# Side-chain substitutions in a minibinder for a MoaD/ThiS family protein

A binding site that mixes oily and charged groups poses a chemical problem: a partner must cover the nonpolar surface without cutting the charges off from water or an opposite charge. The target here, a MoaD/ThiS family protein from Thermodesulfobacteriota, presents such a site, with aliphatic side chains, several basic residues and an aromatic tail.

Target sequence: MNVQIMCREHQFPPGTKFRAVVELIRQRLAEEPMIKAIKAKTGQDHIVFVLNGRIIREPAYDQTELQEGDDIRWVHPYFGG

Starting binder, a helical protein of 91 residues: SEEEIIKLIIQLAKIFKKYAPKGFKFAKKVVKKQFGLKKAKSLINYFLNNPKVQRRVAKEFLGSDNENEIEIAIEVIRRGFKILLIFLDDQ

Computed backbone of the complex, before any changes:
């Protein structure tokens, strides 16, 4: 099953929940100096996740199954991409 | 007046956006220089406690009437200001 993450194709097994995307993006961004500074100061990364044009939040990460053609985006909490 | 407060909040958000990628320590310095610590905190708290101001700032910052984009912009600005507030308190 194929989804788009920031306009790039990505493949997940059928039945995959949105949490898998959250973990993937958090892992990829974990070494950014600004993300490290935010986590050190606040205890979390504050990354905004957007599914099909709508914000998605806890607890929906574990309740939302990925669908073919899902448009997934994320935004840094300091306004800059 | 509330209009003046909103204009200052938009300026603060733009400064944070411009300088946060260079480091929060640098962004803090610019914010302190241009607003002062007390005034910056007051503006942020006013924004965080006023949903109508949040929408107004987000609309102006975004330049769009799309409701989904406005909602996303509100959340991004809220999180950014919460982070900035924490760094401003770090003395």
């Amino acid at each position: 099953m194929n989804v788009q993450i920031m306009c790039r194709e990505h493949q997940f097994p059928p039945g995959t929940k949105f949490r898998a995307v959250v973990e993937l993006i958090r892992q990829r961004l974990a070494e950014e100096p600004m993300i490290k500074a935010i986590k050190a100061k606040t205890g979390q990364d504050h990354i905004v996740f957007v599914l099909n044009g709508r914000i998605i939040r806890e607890p929906a990460y574990d309740q939302t199954e990925l669908q073919e053609g899902d448009d997934i985006r994320w935004v840094h909490p300091y306004f800059g991409g | 007046s509330e209009e003046e407060i909103i204009k200052l909040i938009i300026q603060l958000a733009k400064i944070f956006k411009k300088y946060a990628p260079k480091g929060f320590k640098f962004a803090k310095k610019v914010v302190k220089k241009q607003f002062g610590l007390k005034k910056a905190k007051s503006l942020i708290n006013y924004f965080l406690n006023n949903p109508k101001v949040q929408r107004r700032v987000a609309k102006e910052f975004l330049g769009s009437d799309n409701e989904n984009e406005i909602e996303i912009a509100i959340e991004v600005i809220r999180r950014g200001f919460k982070i900035l507030l924490i760094f401003l308190d770090d003395q």

All structures and binding effects described here are computed by a predictive model, not measured. Each trial modifies the current lead, the best design so far, and is compared with it.

## Trial 1: K17R/I72L/V76M

Binder Lys17, in helix 1, rests on target Phe79. In helix 5, Ile72 touches target Val50 and Ile55, and Val76 touches target Val48, Val75 and Phe79. The substitutions are predicted to impair binding severely. Leu72 keeps both partners, but Arg17 leaves Phe79 and Met76 loses Val48 and Phe79. Even conservative changes may disturb a fit that depends on shape.

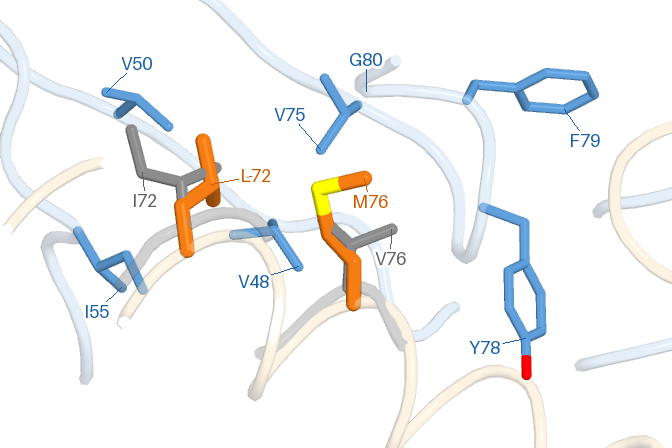
V76M and I72L near target Val48, Val50, Ile55 and Val75, with old side chains gray, new ones orange and target residues blue. Throughout, dashed lines are the polar contacts of just the one model drawn; the discussion ignores those that don't recur across predictions.

## Trial 2: F16I/K17M/P21L/I83T

Binder Phe16, Lys17 and Pro21 together cover target Tyr78 and Phe79, while Ile83 lies against target Ile38, His46 and Pro77. This set is predicted to be very harmful. The model cannot place the binder reliably, perhaps because two contact regions change at once.

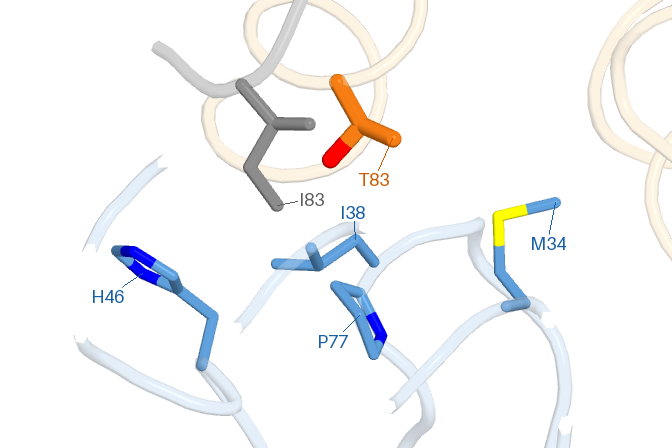
I83T with target Met34, Ile38, His46 and Pro77.

## Trial 3: F16V/E71W/E75D

Binder Phe16 touches target Tyr78 and Phe79, while Glu71 and Glu75 form salt bridges with target Arg54 and Arg57, respectively. Predicted binding is greatly impaired. Val16 retains only Phe79, Trp71 cannot form a salt bridge, and the shorter Asp75 keeps its bridge but loses target Val48. Both packing and charge pairing probably suffer.

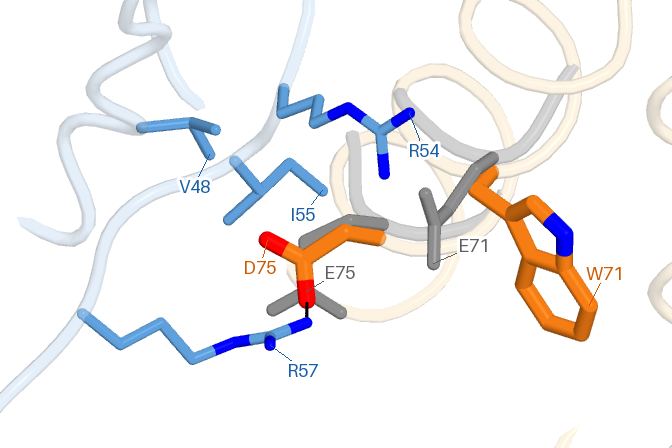
E75D and E71W with target Val48, Arg54, Ile55 and Arg57.

## Trial 4: I83T

Binder Ile83, nestled among target Ile38, His46 and Pro77, now changes alone. The substitution is predicted to be very harmful. Thr83 touches only Ile38, and the distant salt bridge to target Arg54 disappears. Threonine is branched like isoleucine but smaller and polar, which likely suits this largely hydrophobic patch poorly.

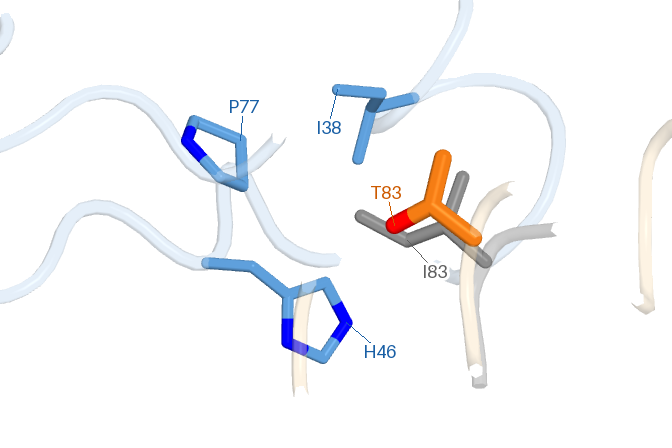
I83T with target Ile38, His46 and Pro77.

## Trial 5: I72W/E75Q/G80F

Binder Ile72 contacts target Val50 and Ile55, Glu75 pairs with target Arg57, and binder Gly80 shares a backbone hydrogen bond with target Pro77. Replacing them is predicted to impair binding greatly, and no dependable complex emerges. Two large rings may crowd the helix away from the target, while glutamine removes a complementary charge.

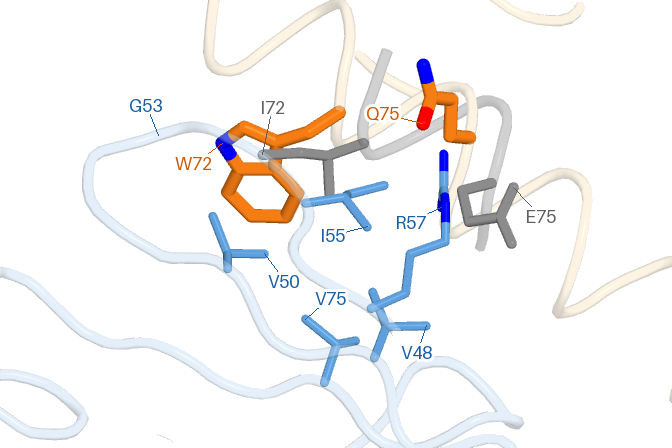
I72W and E75Q with target Val48, Val50, Ile55 and Arg57.

## Trial 6: I83Q

Glutamine replaces binder Ile83 against target Ile38, His46 and Pro77. The predicted effect is very harmful, leaving the binder's position uncertain. Since glutamine is longer than threonine and also fails, the site probably requires nonpolar bulk as well as reach.

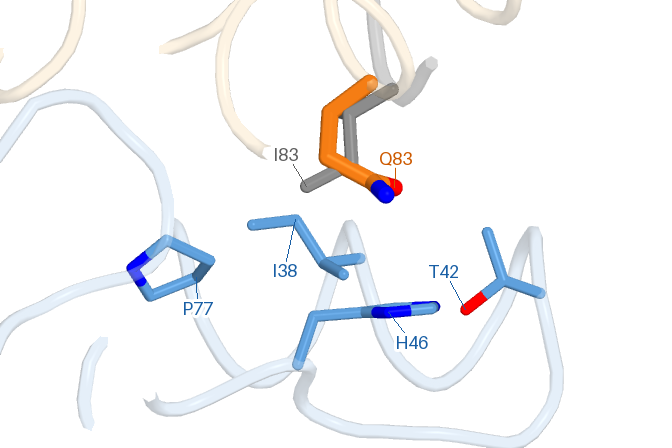
I83Q with target Ile38, Thr42, His46 and Pro77.

## Trial 7: F16M

Binder Phe16 lies against the rings of target Tyr78 and Phe79. Methionine here is predicted to improve binding, and this variant becomes the current lead. Met16 touches only Phe79, while binder Ile83 gains target Thr42. A flexible hydrophobic chain may let the interface settle better, although the contacts offer no clear explanation.

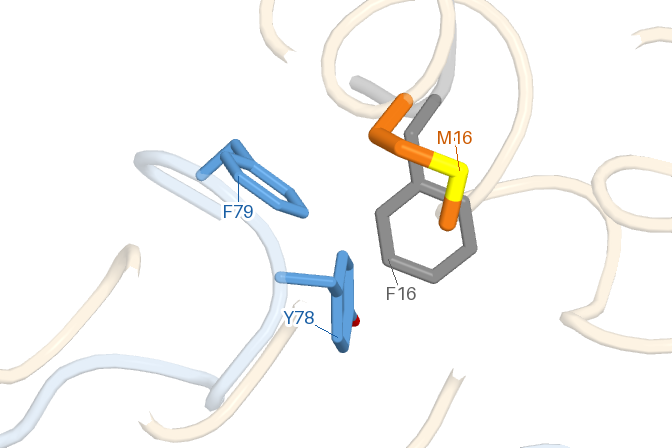
F16M with target Tyr78 and Phe79.

## Trial 8: A13S/A20F/G23F/I72Y

Binder Ala13 and Ala20 touch target Phe79 and Tyr78, respectively, Gly23 grazes target Met34, and Ile72 meets target Val50 and Ile55. The combination is predicted to be very harmful, with no reliable binding arrangement. Three added aromatic rings may be more than the interface can accommodate.

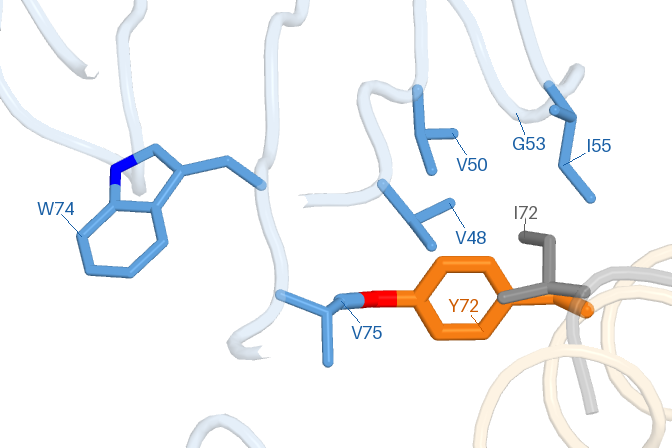
I72Y with target Val48, Val50, Ile55 and Trp74.

## Trial 9: F61L/N68Q/E71W/R79K

Binder Phe61 touches target Phe79, Asn68 skims target Gly53 and Arg54, and Glu71 pairs with that arginine. Binder Arg79 donates hydrogen bonds to the backbone of target His46 and Ile47. These substitutions are predicted to impair binding. Gln68 contacts Gly53, but Leu61 scarcely reaches Phe79, and the salt bridge and hydrogen bonds vanish. Any of these losses could contribute.

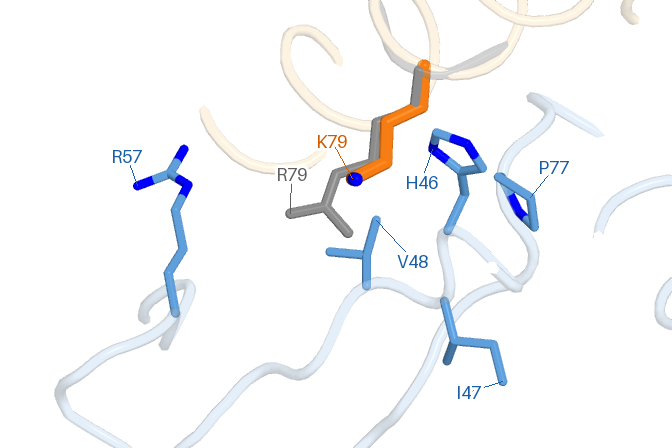
R79K with target His46, Ile47, Val48, Arg57 and Pro77.

## Trial 10: Y46K

Binder Tyr46, in helix 3, has no lasting contact with the target. Lysine is predicted to be very harmful. It makes no stable contact either, but binder Phe81 loses target Phe79. The cause is unclear, though the tyrosine may support the helical packing that positions other residues.

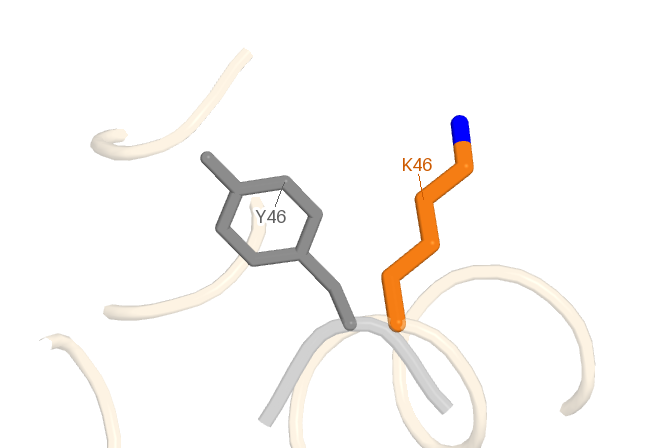
Y46K, with no target residue near enough to show.

## Trial 11: F24L

Binder Phe24, in helix 2, spans target Met34, Ile38 and Tyr78. The substitution is predicted to be harmful. Leu24 keeps the first two partners but loses Tyr78, suggesting that the larger ring links the target's helix to its tail.

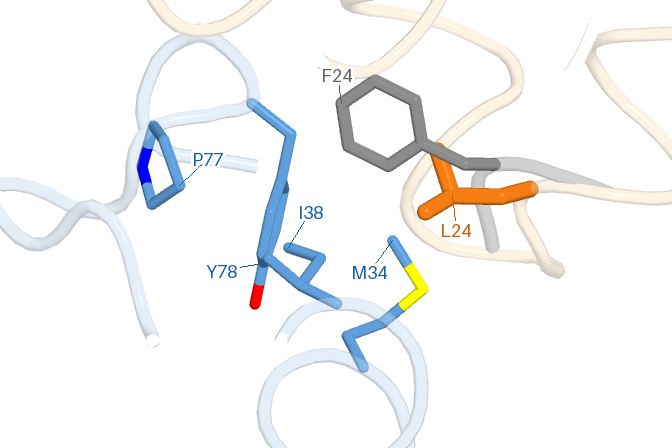
F24L with target Met34, Ile38, Pro77 and Tyr78.

## Trial 12: K32V/N45K/I86A

Binder Lys32 and Asn45 lack persistent target contacts, while Ile86 leans on target Lys41 and Thr42. Together the substitutions are predicted to be helpful, and all enter the current lead. Val32 and Lys45 remain off the interface, and Ala86 only brushes its neighbours. Binder Lys17 now reaches target Gly80 and binder Asp90 lies against Lys41, although other contacts lapse. The binder may sit differently, but no single substitution can be credited.

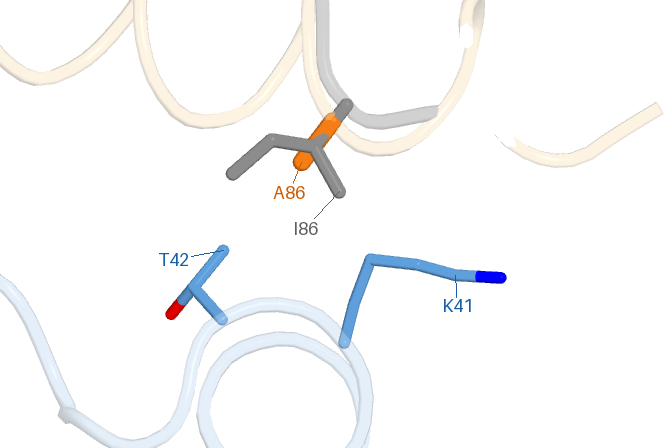
I86A with target Lys41 and Thr42.

## Trial 13: F24L

In the current lead, binder Phe24 touches target Ile38, Tyr78 and Phe79. Leucine is now predicted to impair binding severely. It contacts target Met34 and Ile38 but neither aromatic residue. The larger penalty suggests that this lead relies more on the ring's hold on the tail.

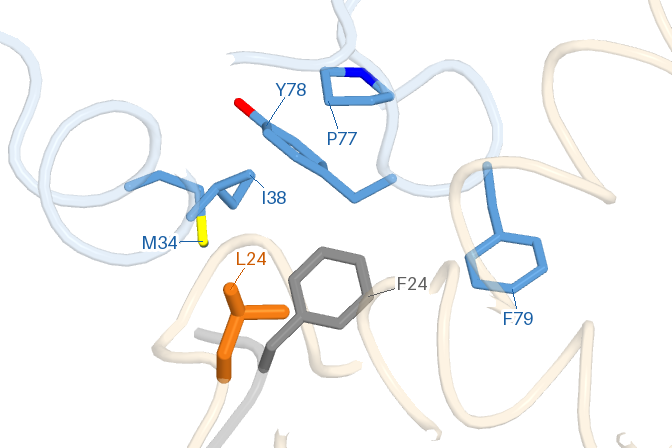
F24L with target Met34, Ile38, Tyr78 and Phe79.

## Trial 14: R78K

Binder Arg78 lies in helix 5 without a regular target partner. Lysine is predicted to be harmless but brings no gain, so it is not kept. It likewise stays off the interface and preserves the charge, which probably explains the result.

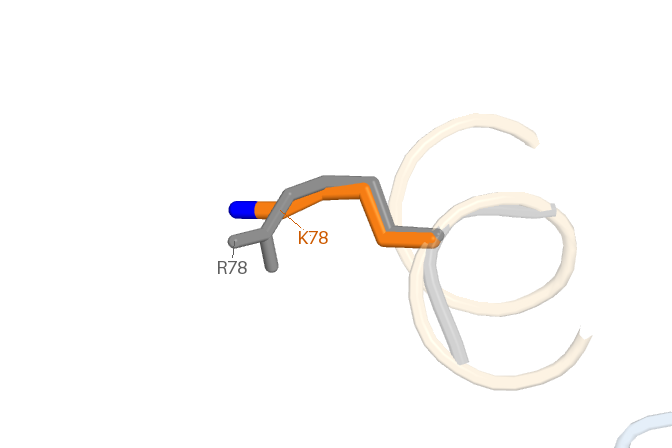
R78K, with no target residue near enough to show.

## Trial 15: P21R/N68S/A86I/F87L

Binder Pro21, Asn68 and Phe87 touch target Gly81, Gly53 and Lys41, respectively, while Ala86 grazes target Lys41 and Thr42. The set is predicted to be harmless, and the current lead stands. Arg21 and Ser68 form hydrogen bonds to the backbones of those glycines, Ile86 regains Thr42, and Leu87 keeps Lys41. The new hydrogen bonds may do little more than replace bonds to water.

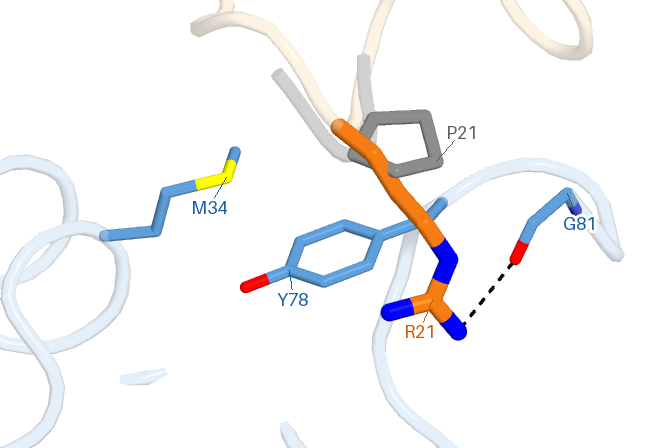
P21R with target Met34, Tyr78 and Gly81.

## Trial 16: A13S/A20V/K22R/R79E

Binder Ala13 and Ala20 contact target Phe79 and Tyr78, and Lys22 brushes target Met34. Binder Arg79 touches target His46 and Val48 and bonds to the Ile47 backbone, close to target Arg57. The substitutions are predicted to improve binding, and all are carried forward.

Ser13 and Val20 keep their aromatic partners, while Arg22 has no stable contact. Glu79 forms a hydrogen bond with His46 and still touches Val48. Reversing the charge plausibly relieves repulsion from Arg57, though this trial does not isolate that effect.

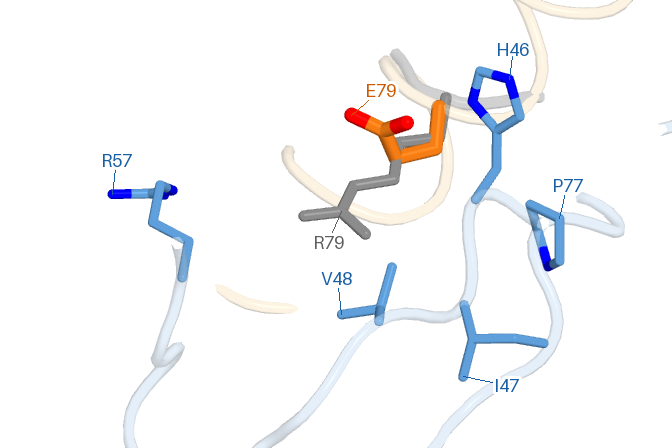
R79E with target His46, Ile47, Val48 and Arg57.

## Trial 17: F81Y

Binder Phe81 helps surround target Phe79. Tyrosine is predicted to be harmless, without displacing the current lead. Its ring keeps the contact, so there appears to be room for the added hydroxyl.

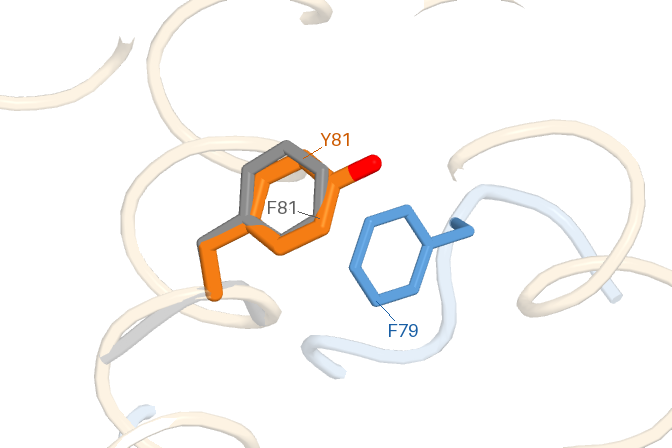
F81Y with target Phe79.

## Trial 18: I83V

Binder Ile83 still sits among target Ile38, His46 and Pro77. Shortening it by one carbon is predicted to be harmful. Val83 loses Pro77, and helix 1 loses some contacts with the target's tail. Hydrophobic character alone seems insufficient unless the side chain also fills the space.

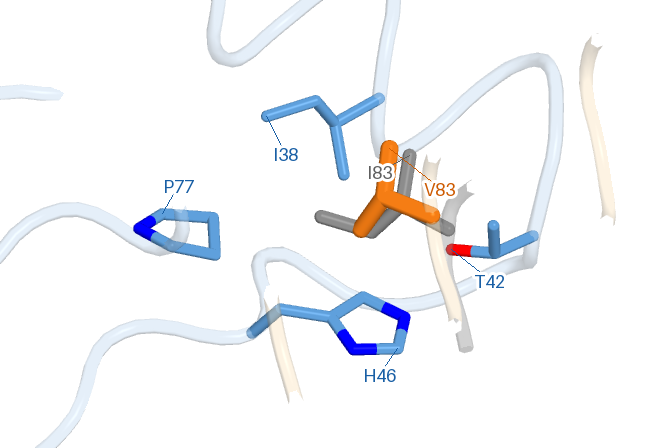
I83V with target Ile38, Thr42, His46 and Pro77.

## Trial 19: V20A/F24L/I77F

Binder Val20 and Phe24 both touch target Tyr78, with Phe24 also meeting target Met34 and Ile38. Binder Ile77 contacts target Phe79. The combination is predicted to impair binding greatly. Phe77 keeps its partner, but Ala20 and Leu24 both miss Tyr78, and binder Lys17 and Phe61 lose Phe79. A looser grip on the aromatic tail is a likely cause.

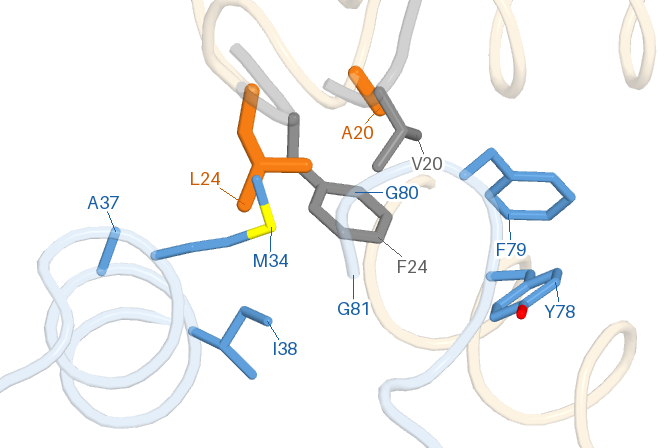
F24L and V20A with target Met34, Ile38, Tyr78 and Phe79.

## The final design

The best design is the lead from trial 16, carrying A13S/F16M/A20V/K22R/K32V/N45K/R79E/I86A. Its interface is modelled with confidence, and its predicted binding is greatly improved over the start.

Final sequence: SEEEIIKLIIQLSKIMKKYVPRGFKFAKKVVVKQFGLKKAKSLIKYFLNNPKVQRRVAKEFLGSDNENEIEIAIEVIREGFKILLAFLDDQ

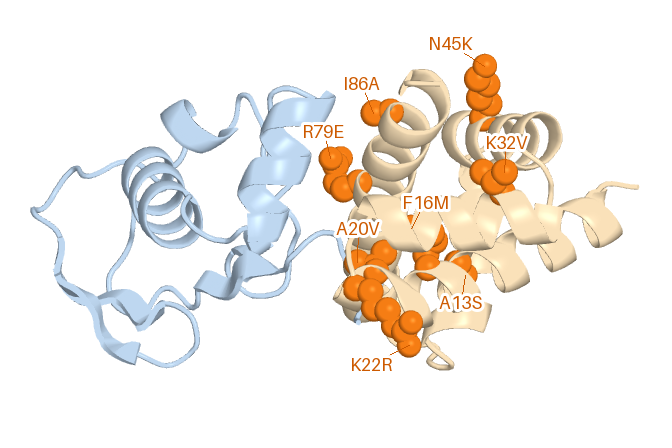
The final complex, with the target pale blue, the binder pale orange and side chains that differ from the start as orange spheres.

## What this target wants from a binder

The predictions favor closely fitted aliphatic side chains along helix 5. The clearest case is binder Ile83, which outperforms valine, threonine and glutamine against target Ile38, His46 and Pro77. Binder Ile72 and Val76 cover the target's strand valines. Bulky rings at binder positions 72 and 80 look best avoided, although they appear only in combinations.

Around target Tyr78 and Phe79, the predictions favor a largely hydrophobic cradle of binder Met16, Val20, Phe24, Phe61, Ile77 and Phe81. Methionine is preferred to phenylalanine at 16, phenylalanine is preferred to leucine at 24, and 81 also accepts tyrosine.

Facing the target's basic residues, the favored design is acidic: binder Glu71, Glu75 and Asp90 pair with target Arg54, Arg57 and Lys41, and binder Glu79 bonds to target His46. The predictions caution against giving up the glutamate salt bridges, on evidence from combined substitutions, and against assuming that a residue outside the interface, such as binder Tyr46, is free to change.